# Nanobody substitutions against a Bordetella hinzii DUF1508 protein

The target was a DUF1508 domain-containing protein from Bordetella hinzii.

Target sequence: MPASTAVIPDRQESIMASWFELRRDGSGRYHFVLKDRHGETILTSNAYPSAAAAQAGIAAVQAHCTDGTCYLKEATGDGRCYFTLLQSDGKPIASSEVYGNEAARALAIQSLKDSGTTQDIRPAPAPAAARQTAVAMPAAAV

Starting nanobody, numbered sequentially along the chain like the target: QVQLQESGGGLVQAGGSLRLSCAASGNPDRIREMGWYRQAPGKEREFVAAIFWSGRTFYADSVKGRFTISRDNAKNTVYLQMNSLKPEDTAVYYCASFLGHYWGQGTQVTVSS

Computed backbone of the complex, before any changes:
Amino acid sequence: MPASTAVIPDRQESIMASWFELRRDGSGRYHFVLKDRHGETILTSNAYPSAAAAQAGIAAVQAHCTDGTCYLKEATGDGRCYFTLLQSDGKPIASSEVYGNEAARALAIQSLKDSGTTQDIRPAPAPAAARQTAVAMPAAAV
Amino acid sequence: QVQLQESGGGLVQAGGSLRLSCAASGNPDRIREMGWYRQAPGKEREFVAAIFWSGRTFYADSVKGRFTISRDNAKNTVYLQMNSLKPEDTAVYYCASFLGHYWGQGTQVTVSS
């Protein structure tokens, strides 16, 4: 019997396909990324000292991503474009990927307004060889 | 991908001033805002100040009005001017970039009473 249960999801259902991944790095710090439906990273968060702080950061993205005044448009050291999403009090939450021009950044901002409210929060898969180390200095976040 | 080198730490009397510097090199995609964290003995690392390429600044409440962060974009170097120092400012000061994902090895600041 062919495995007809392997139905490819319809792309039209993917408005809710973006997700947050909560991660712990090798130094024991926490952060999250926001992924689009293709698995490409949209945002990388602050480095946080705890999972609870990272979860609060996810909630801050969900609450602020639809507000255009929360977007700080910036450049890298070589002048390419990115943005930082801010809380209403001006504290940074997360930075975007780097874009080659302002138009690509503008499209990415518009896409984030659509996708950043997702309630889909996943733990990142822990690689079998990865070691969590408690000896690493935790990063202090704002 | 990003290397950060601090300098300018030392011993200073309470009420004095000190200026820290940090030079960044490496992947320009990851040299974003630059800033400072500090860690006192037995305490967690805490945020101090940050500055974006545009010159926009952010300060922890505990240092606001006493510390000034500035940046030379041509050199990828950030400076922290620390005035009116208190014994409570004694810590290892770490330069950081990309929302705290990269930091240097630290420079000791000791404020004697």

All structures and binding outcomes here are computational predictions, and none was measured.

## Arg30 to Ser and Phe58 to Tyr

In the binder's CDR1, Arg30 only grazed target Glu97, while Phe58 in CDR2 rested against target Val142. With both substitutions the design ranked higher and became the running best.

Ser30 made no lasting contact, but Tyr58 lay against the target loop of Gly90, Lys91 and Pro92. Binder Trp53 also gained target Ala75, and binder Phe98 gained target Ser95. Aromatic rings stack well on proline, which may have helped, though this variant could not separate the two substitutions.

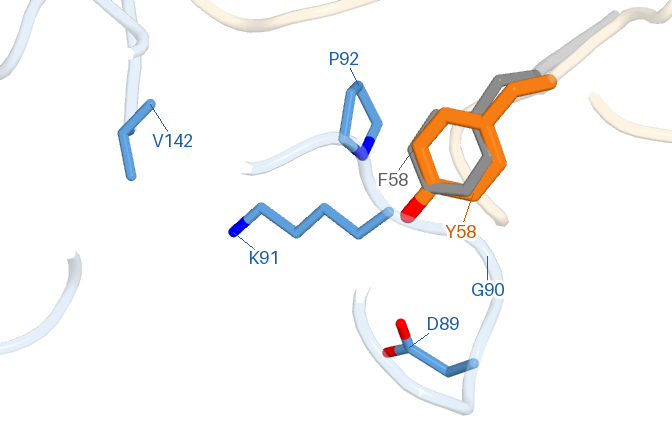
Phe58 to Tyr near target Gly90, Lys91, Pro92 and Val142, with the old side chain gray, the new one orange and target residues blue. Throughout, dashed lines are the polar contacts of just the one model drawn; a bond that most other predictions lack is treated as absent in the text.

## Ser54 to Thr and Leu99 to Phe

Binder Ser54 in CDR2 hydrogen-bonded to target Glu74 through both side chain and backbone. Leu99 in CDR3 touched target Ser45, Asn46, Pro92, Ala94 and Ser95, and its backbone bonded to that of Ala47. The pair was predicted to bind far worse than the running best.

No reliable binding arrangement emerged. Both substitutions added bulk at close contacts, so either might have caused crowding.

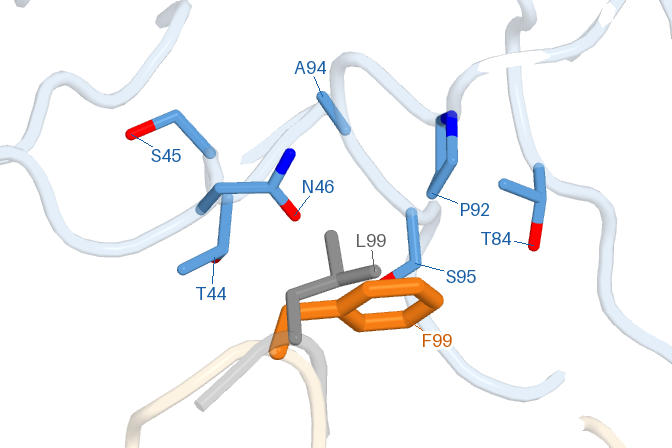
Leu99 to Phe among target Thr44, Ser45, Asn46, Thr84, Pro92, Ala94 and Ser95.

## Phe52 to Leu and Phe98 to Ile

The binder's Phe52 in CDR2 covered target Leu72, Glu74, Thr84 and Pro92, and Phe98 in CDR3 met target Thr44 and Ser95. Replacing both rings ranked much lower.

The complex could not be modelled with confidence. Leucine and isoleucine remain hydrophobic, so ring size or flatness probably mattered at one or both sites.

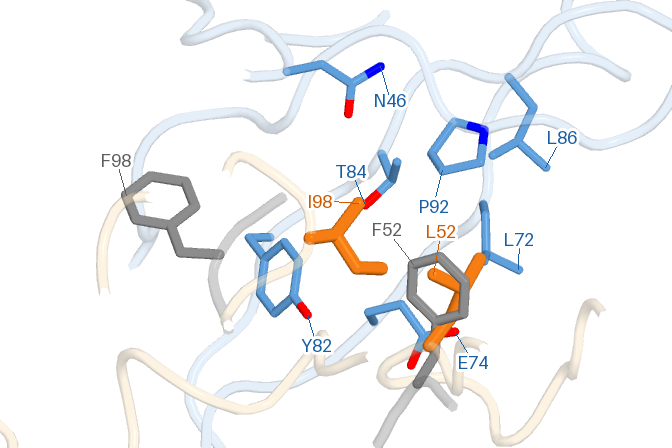
Phe52 to Leu and Phe98 to Ile, overlaid on the earlier pose, with target Asn46, Leu72, Glu74, Thr84 and Pro92.

## Phe98 to Leu

Here only binder Phe98, which leaned on the target's strand residues Thr44 and Ser95, was changed. The modelled interface deteriorated sharply.

Leu98 held no stable contact. Binder Pro28 also lost target Asp78, and binder Leu99 lost target Pro92. The ring apparently reached a surface that leucine could not, and may have steadied the surrounding interface.

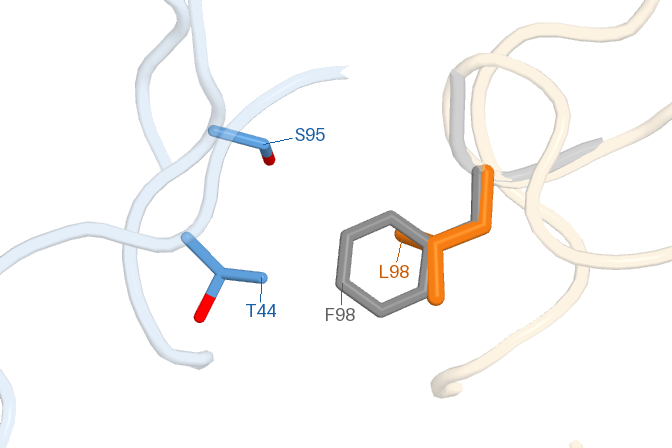
Phe98 to Leu beside target Thr44 and Ser95.

## Phe52 to Tyr and Tyr58 to Pro

Within the binder's CDR2, Phe52 touched target Leu72, Glu74, Thr84 and Pro92, while Tyr58 lined the loop from Gly90 to Pro92. Together these substitutions were expected to reduce affinity.

Tyr52 retained only Leu72 and Glu74, and Pro58 had no persistent partner. Contacts from binder Pro28 and Phe98 were lost too. Both substituted positions gave up target Pro92, a plausible cause, although their shares were unknown.

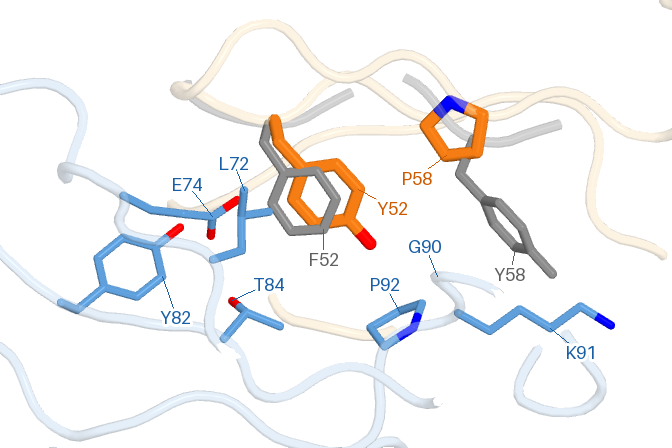
Phe52 to Tyr and Tyr58 to Pro near target Leu72, Glu74, Thr84, Gly90, Lys91 and Pro92.

## Leu99 to Phe

This substitution was now tried alone, at the binder position that touched target Ser45, Asn46, Pro92, Ala94 and Ser95. The variant was predicted to bind better and became the running best.

Phe99 contacted Asn46, Thr84, Pro92 and Ser95 and kept the backbone bond to Ala47. The pose shifted, moving binder Asp29 away from the like charge of target Asp78, at the cost of the Trp53 contact with target Ala75 and the Ser54 backbone bond. A better-filled surface and reduced repulsion may both have contributed. The earlier paired loss therefore probably came from Thr54, alone or in combination with Phe99.

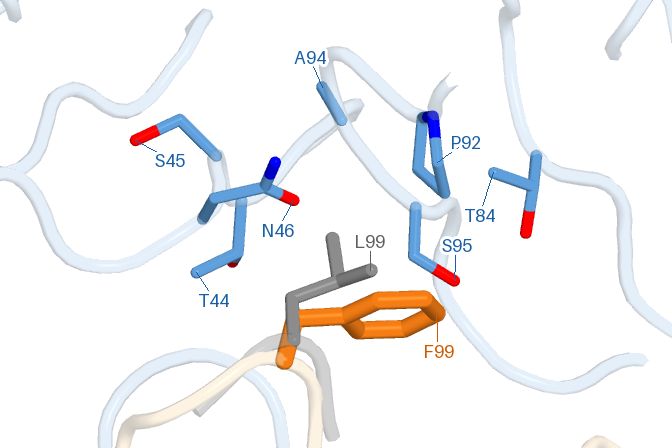
Leu99 to Phe with target Thr44, Ser45, Asn46, Thr84, Pro92, Ala94 and Ser95.

## Phe98 to Lys

In the shifted pose, binder Phe98 still rested on target Thr44. Lysine in its place was predicted to be very harmful.

The nanobody found no convincing placement. A flexible, charged chain was probably a poor replacement for a flat ring against threonine.

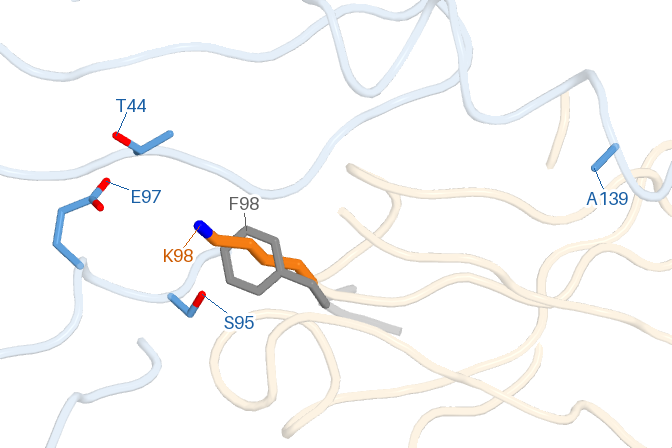
Phe98 to Lys near target Thr44, Ser95, Glu97 and Ala139.

## Asp29 to Glu and Phe52 to Thr

Binder Asp29 in CDR1 formed a salt bridge with target Arg80 and touched Val98, while binder Phe52 lay over target Leu72 and Glu74. This variant ranked lower than the running best.

Glu29 preserved the salt bridge but lost Val98. Thr52 hydrogen-bonded to Glu74 but no longer reached Leu72. The new polar bond seemingly failed to make up for the nonpolar contacts lost at the two sites.

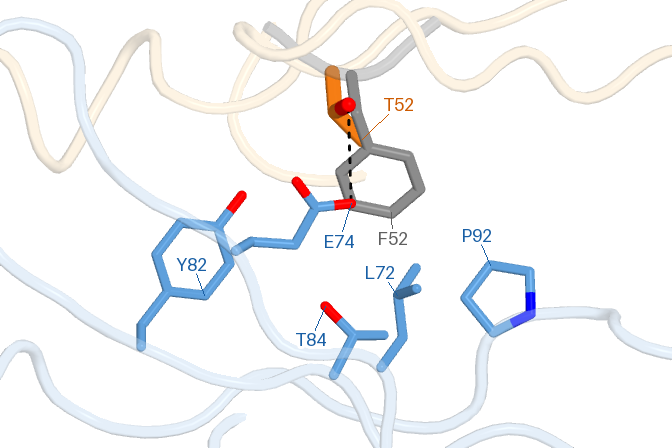
Phe52 to Thr near target Leu72, Glu74, Tyr82, Thr84 and Pro92.

## Phe98 to Ala

Alanine trimmed the binder's Phe98, the partner of target Thr44, to a methyl group. The design was predicted to bind much worse.

No dependable complex was obtained. Since leucine, lysine and alanine had each fared badly alone, this position most likely needed the ring's broad face.

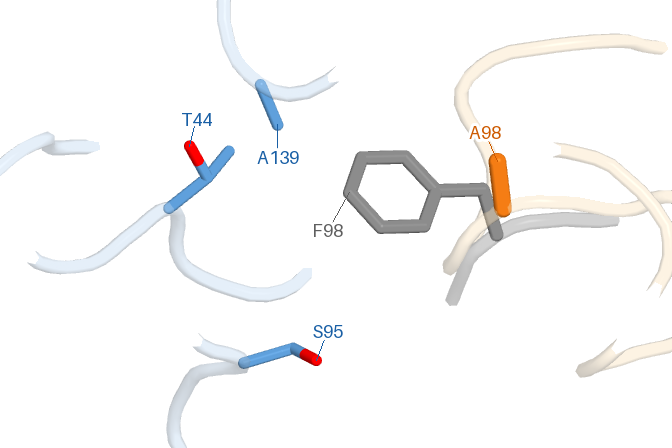
Phe98 to Ala, overlaid on the earlier pose, with target Thr44, Ser95 and Ala139.

## Asp29 to Ala and His101 to Asn

Binder Asp29 paired with target Arg80 and touched Val98. His101 in CDR3 sat against target His31 and hydrogen-bonded to the backbone of Ser45. Changing both was expected to reduce affinity greatly.

The binding mode became uncertain. Alanine cannot form a salt bridge, and asparagine can hydrogen-bond but lacks histidine's ring, so either loss could have been responsible.

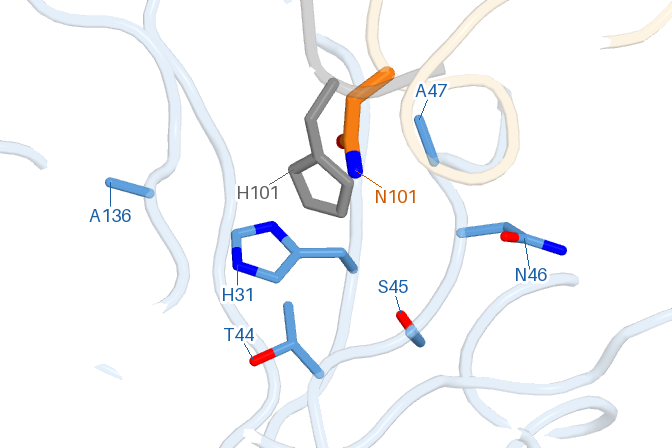
His101 to Asn near target His31, Thr44, Ser45, Asn46 and Ala47.

## Tyr58 to Ala and His101 to Met

The binder's Tyr58 touched target Pro92, and its His101 engaged target His31 and the Ser45 backbone. With both replaced, the variant ranked far lower.

The nanobody could not be placed reliably. Alanine offered little surface to the proline, and methionine could not reproduce histidine's hydrogen bond, but neither effect was isolated.

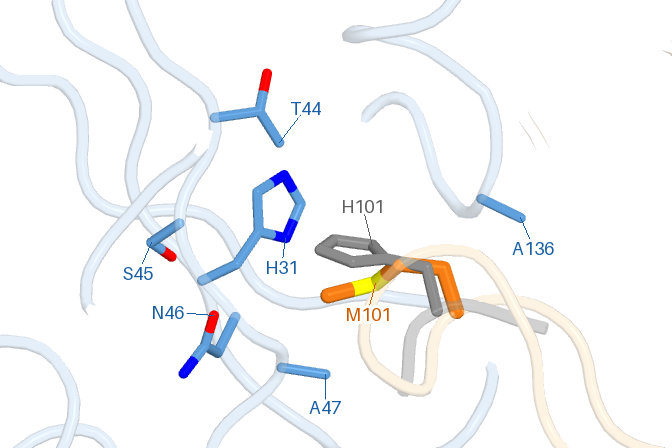
His101 to Met, overlaid on the earlier pose, with target His31, Thr44, Ser45, Asn46 and Ala47.

## Tyr58 to Phe

This reversion removed only the hydroxyl from the binder ring beside target Pro92. It was predicted to be harmful.

Phe58 kept Pro92 and added Leu72. Binder Phe52 gained target Tyr82, and binder Arg56 formed a salt bridge with target Glu74, so more contacts did not mean a better rank. The comparison favored the hydroxyl, but the contacts did not explain why.

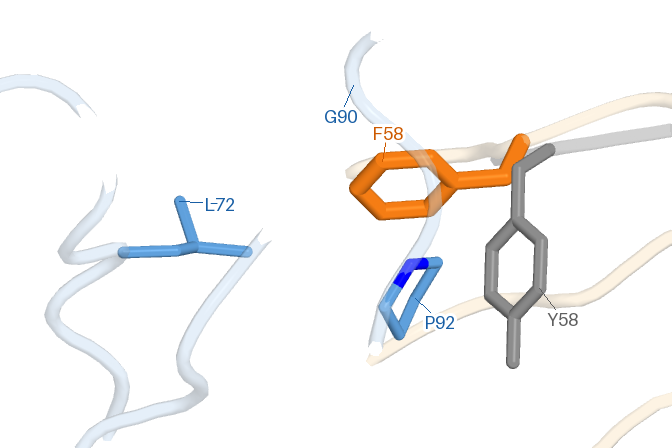
Tyr58 to Phe near target Leu72, Gly90 and Pro92.

## Ser30 to Val and Thr57 to Ala

Neither Ser30 in the binder's CDR1 nor Thr57 in CDR2 had a consistent target partner. The pair was predicted to be helpful and became the running best.

Val30 and Ala57 made no lasting contact either, leaving the gain unexplained. An indirect effect on loop shape was possible, from one substitution or both.

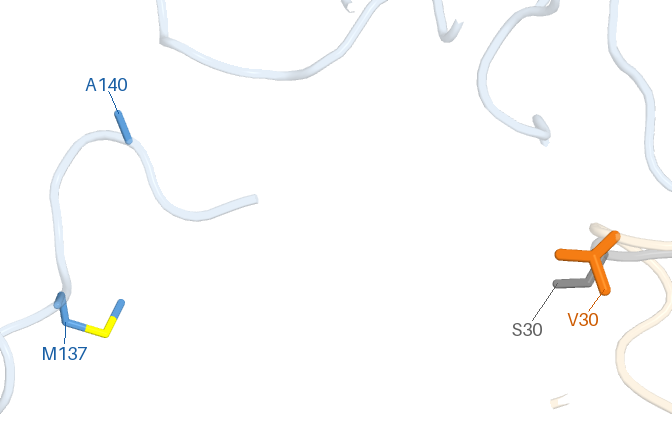
Ser30 to Val with target Met137 and Ala140.

## Tyr58 to Trp and Gly100 to Val

Binder Tyr58 rested on target Pro92, while Gly100 in CDR3 just brushed target Ala47. Enlarging both made the modelled interface deteriorate severely.

No trustworthy pose remained. Tryptophan may have been too large for its site, or valine may have distorted the backbone between binder Phe99 and His101, both of which hydrogen-bonded to the target.

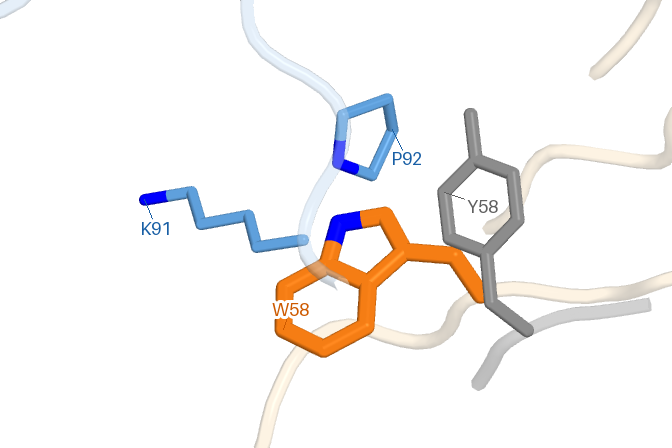
Tyr58 to Trp beside target Lys91 and Pro92.

## Arg32 to Phe and Trp53 to Gln

Arg32 in the binder's CDR1 lay along target Tyr82 and hydrogen-bonded to Ser95 and the Ser96 backbone. Trp53 in CDR2 covered target Thr76 and Gly77. The variant was predicted to bind far worse.

Its position on the target was unresolved. Phenylalanine cannot donate arginine's hydrogen bonds, and glutamine lacks tryptophan's wide surface, so either could have undermined the fit.

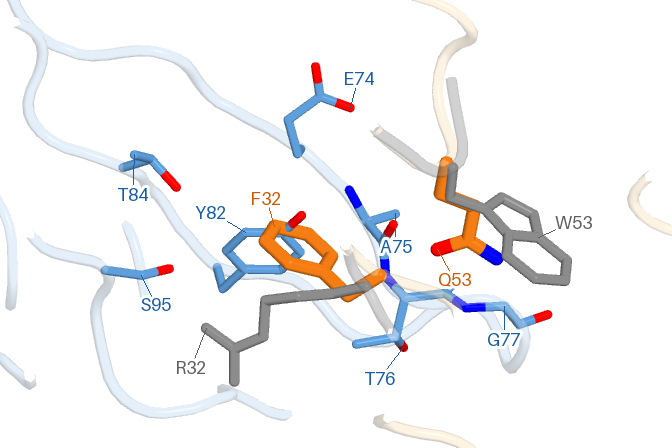
Arg32 to Phe and Trp53 to Gln, overlaid on the earlier pose, with target Thr76, Gly77, Tyr82 and Ser95.

## What this target wants from a binder

The best design carried Arg30 to Val, Thr57 to Ala, Phe58 to Tyr and Leu99 to Phe. It ranked far higher than the start, with a confidently modelled interface.

Best design: QVQLQESGGGLVQAGGSLRLSCAASGNPDVIREMGWYRQAPGKEREFVAAIFWSGRAYYADSVKGRFTISRDNAKNTVYLQMNSLKPEDTAVYYCASFFGHYWGQGTQVTVSS

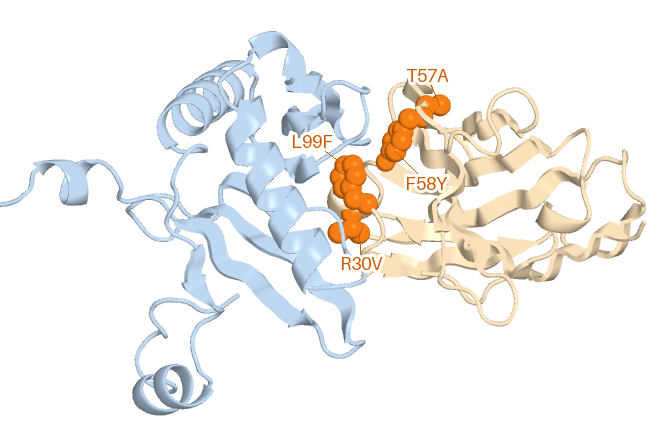
The whole final complex, with the target pale blue, the binder pale orange and side chains that differ from the start as orange spheres.

The predictions favored aromatic binder side chains on the target's strands and adjoining loops. Single substitutions gave the clearest support: Phe98 against target Thr44, Phe99 among target Asn46, Thr84, Pro92 and Ser95, and Tyr58 against target Pro92. Paired substitutions also suggested keeping binder Phe52 over target Leu72, Glu74 and Thr84, and binder Trp53 over target Thr76 and Gly77.

The favored polar contacts, likewise tested only in pairs, joined binder Asp29 to target Arg80, Arg32 to target Ser95 and Ser96, Ser54 to target Glu74, and His101 to the target's Ser45 backbone. Binder Val30 and Ala57 were favored together without any steady contact.

Above all, the predictions argued against replacing the ring at binder position 98 with an aliphatic or charged side chain. They also disfavored dropping the Tyr58 hydroxyl and, less certainly, placing branched side chains at binder positions 54 and 100.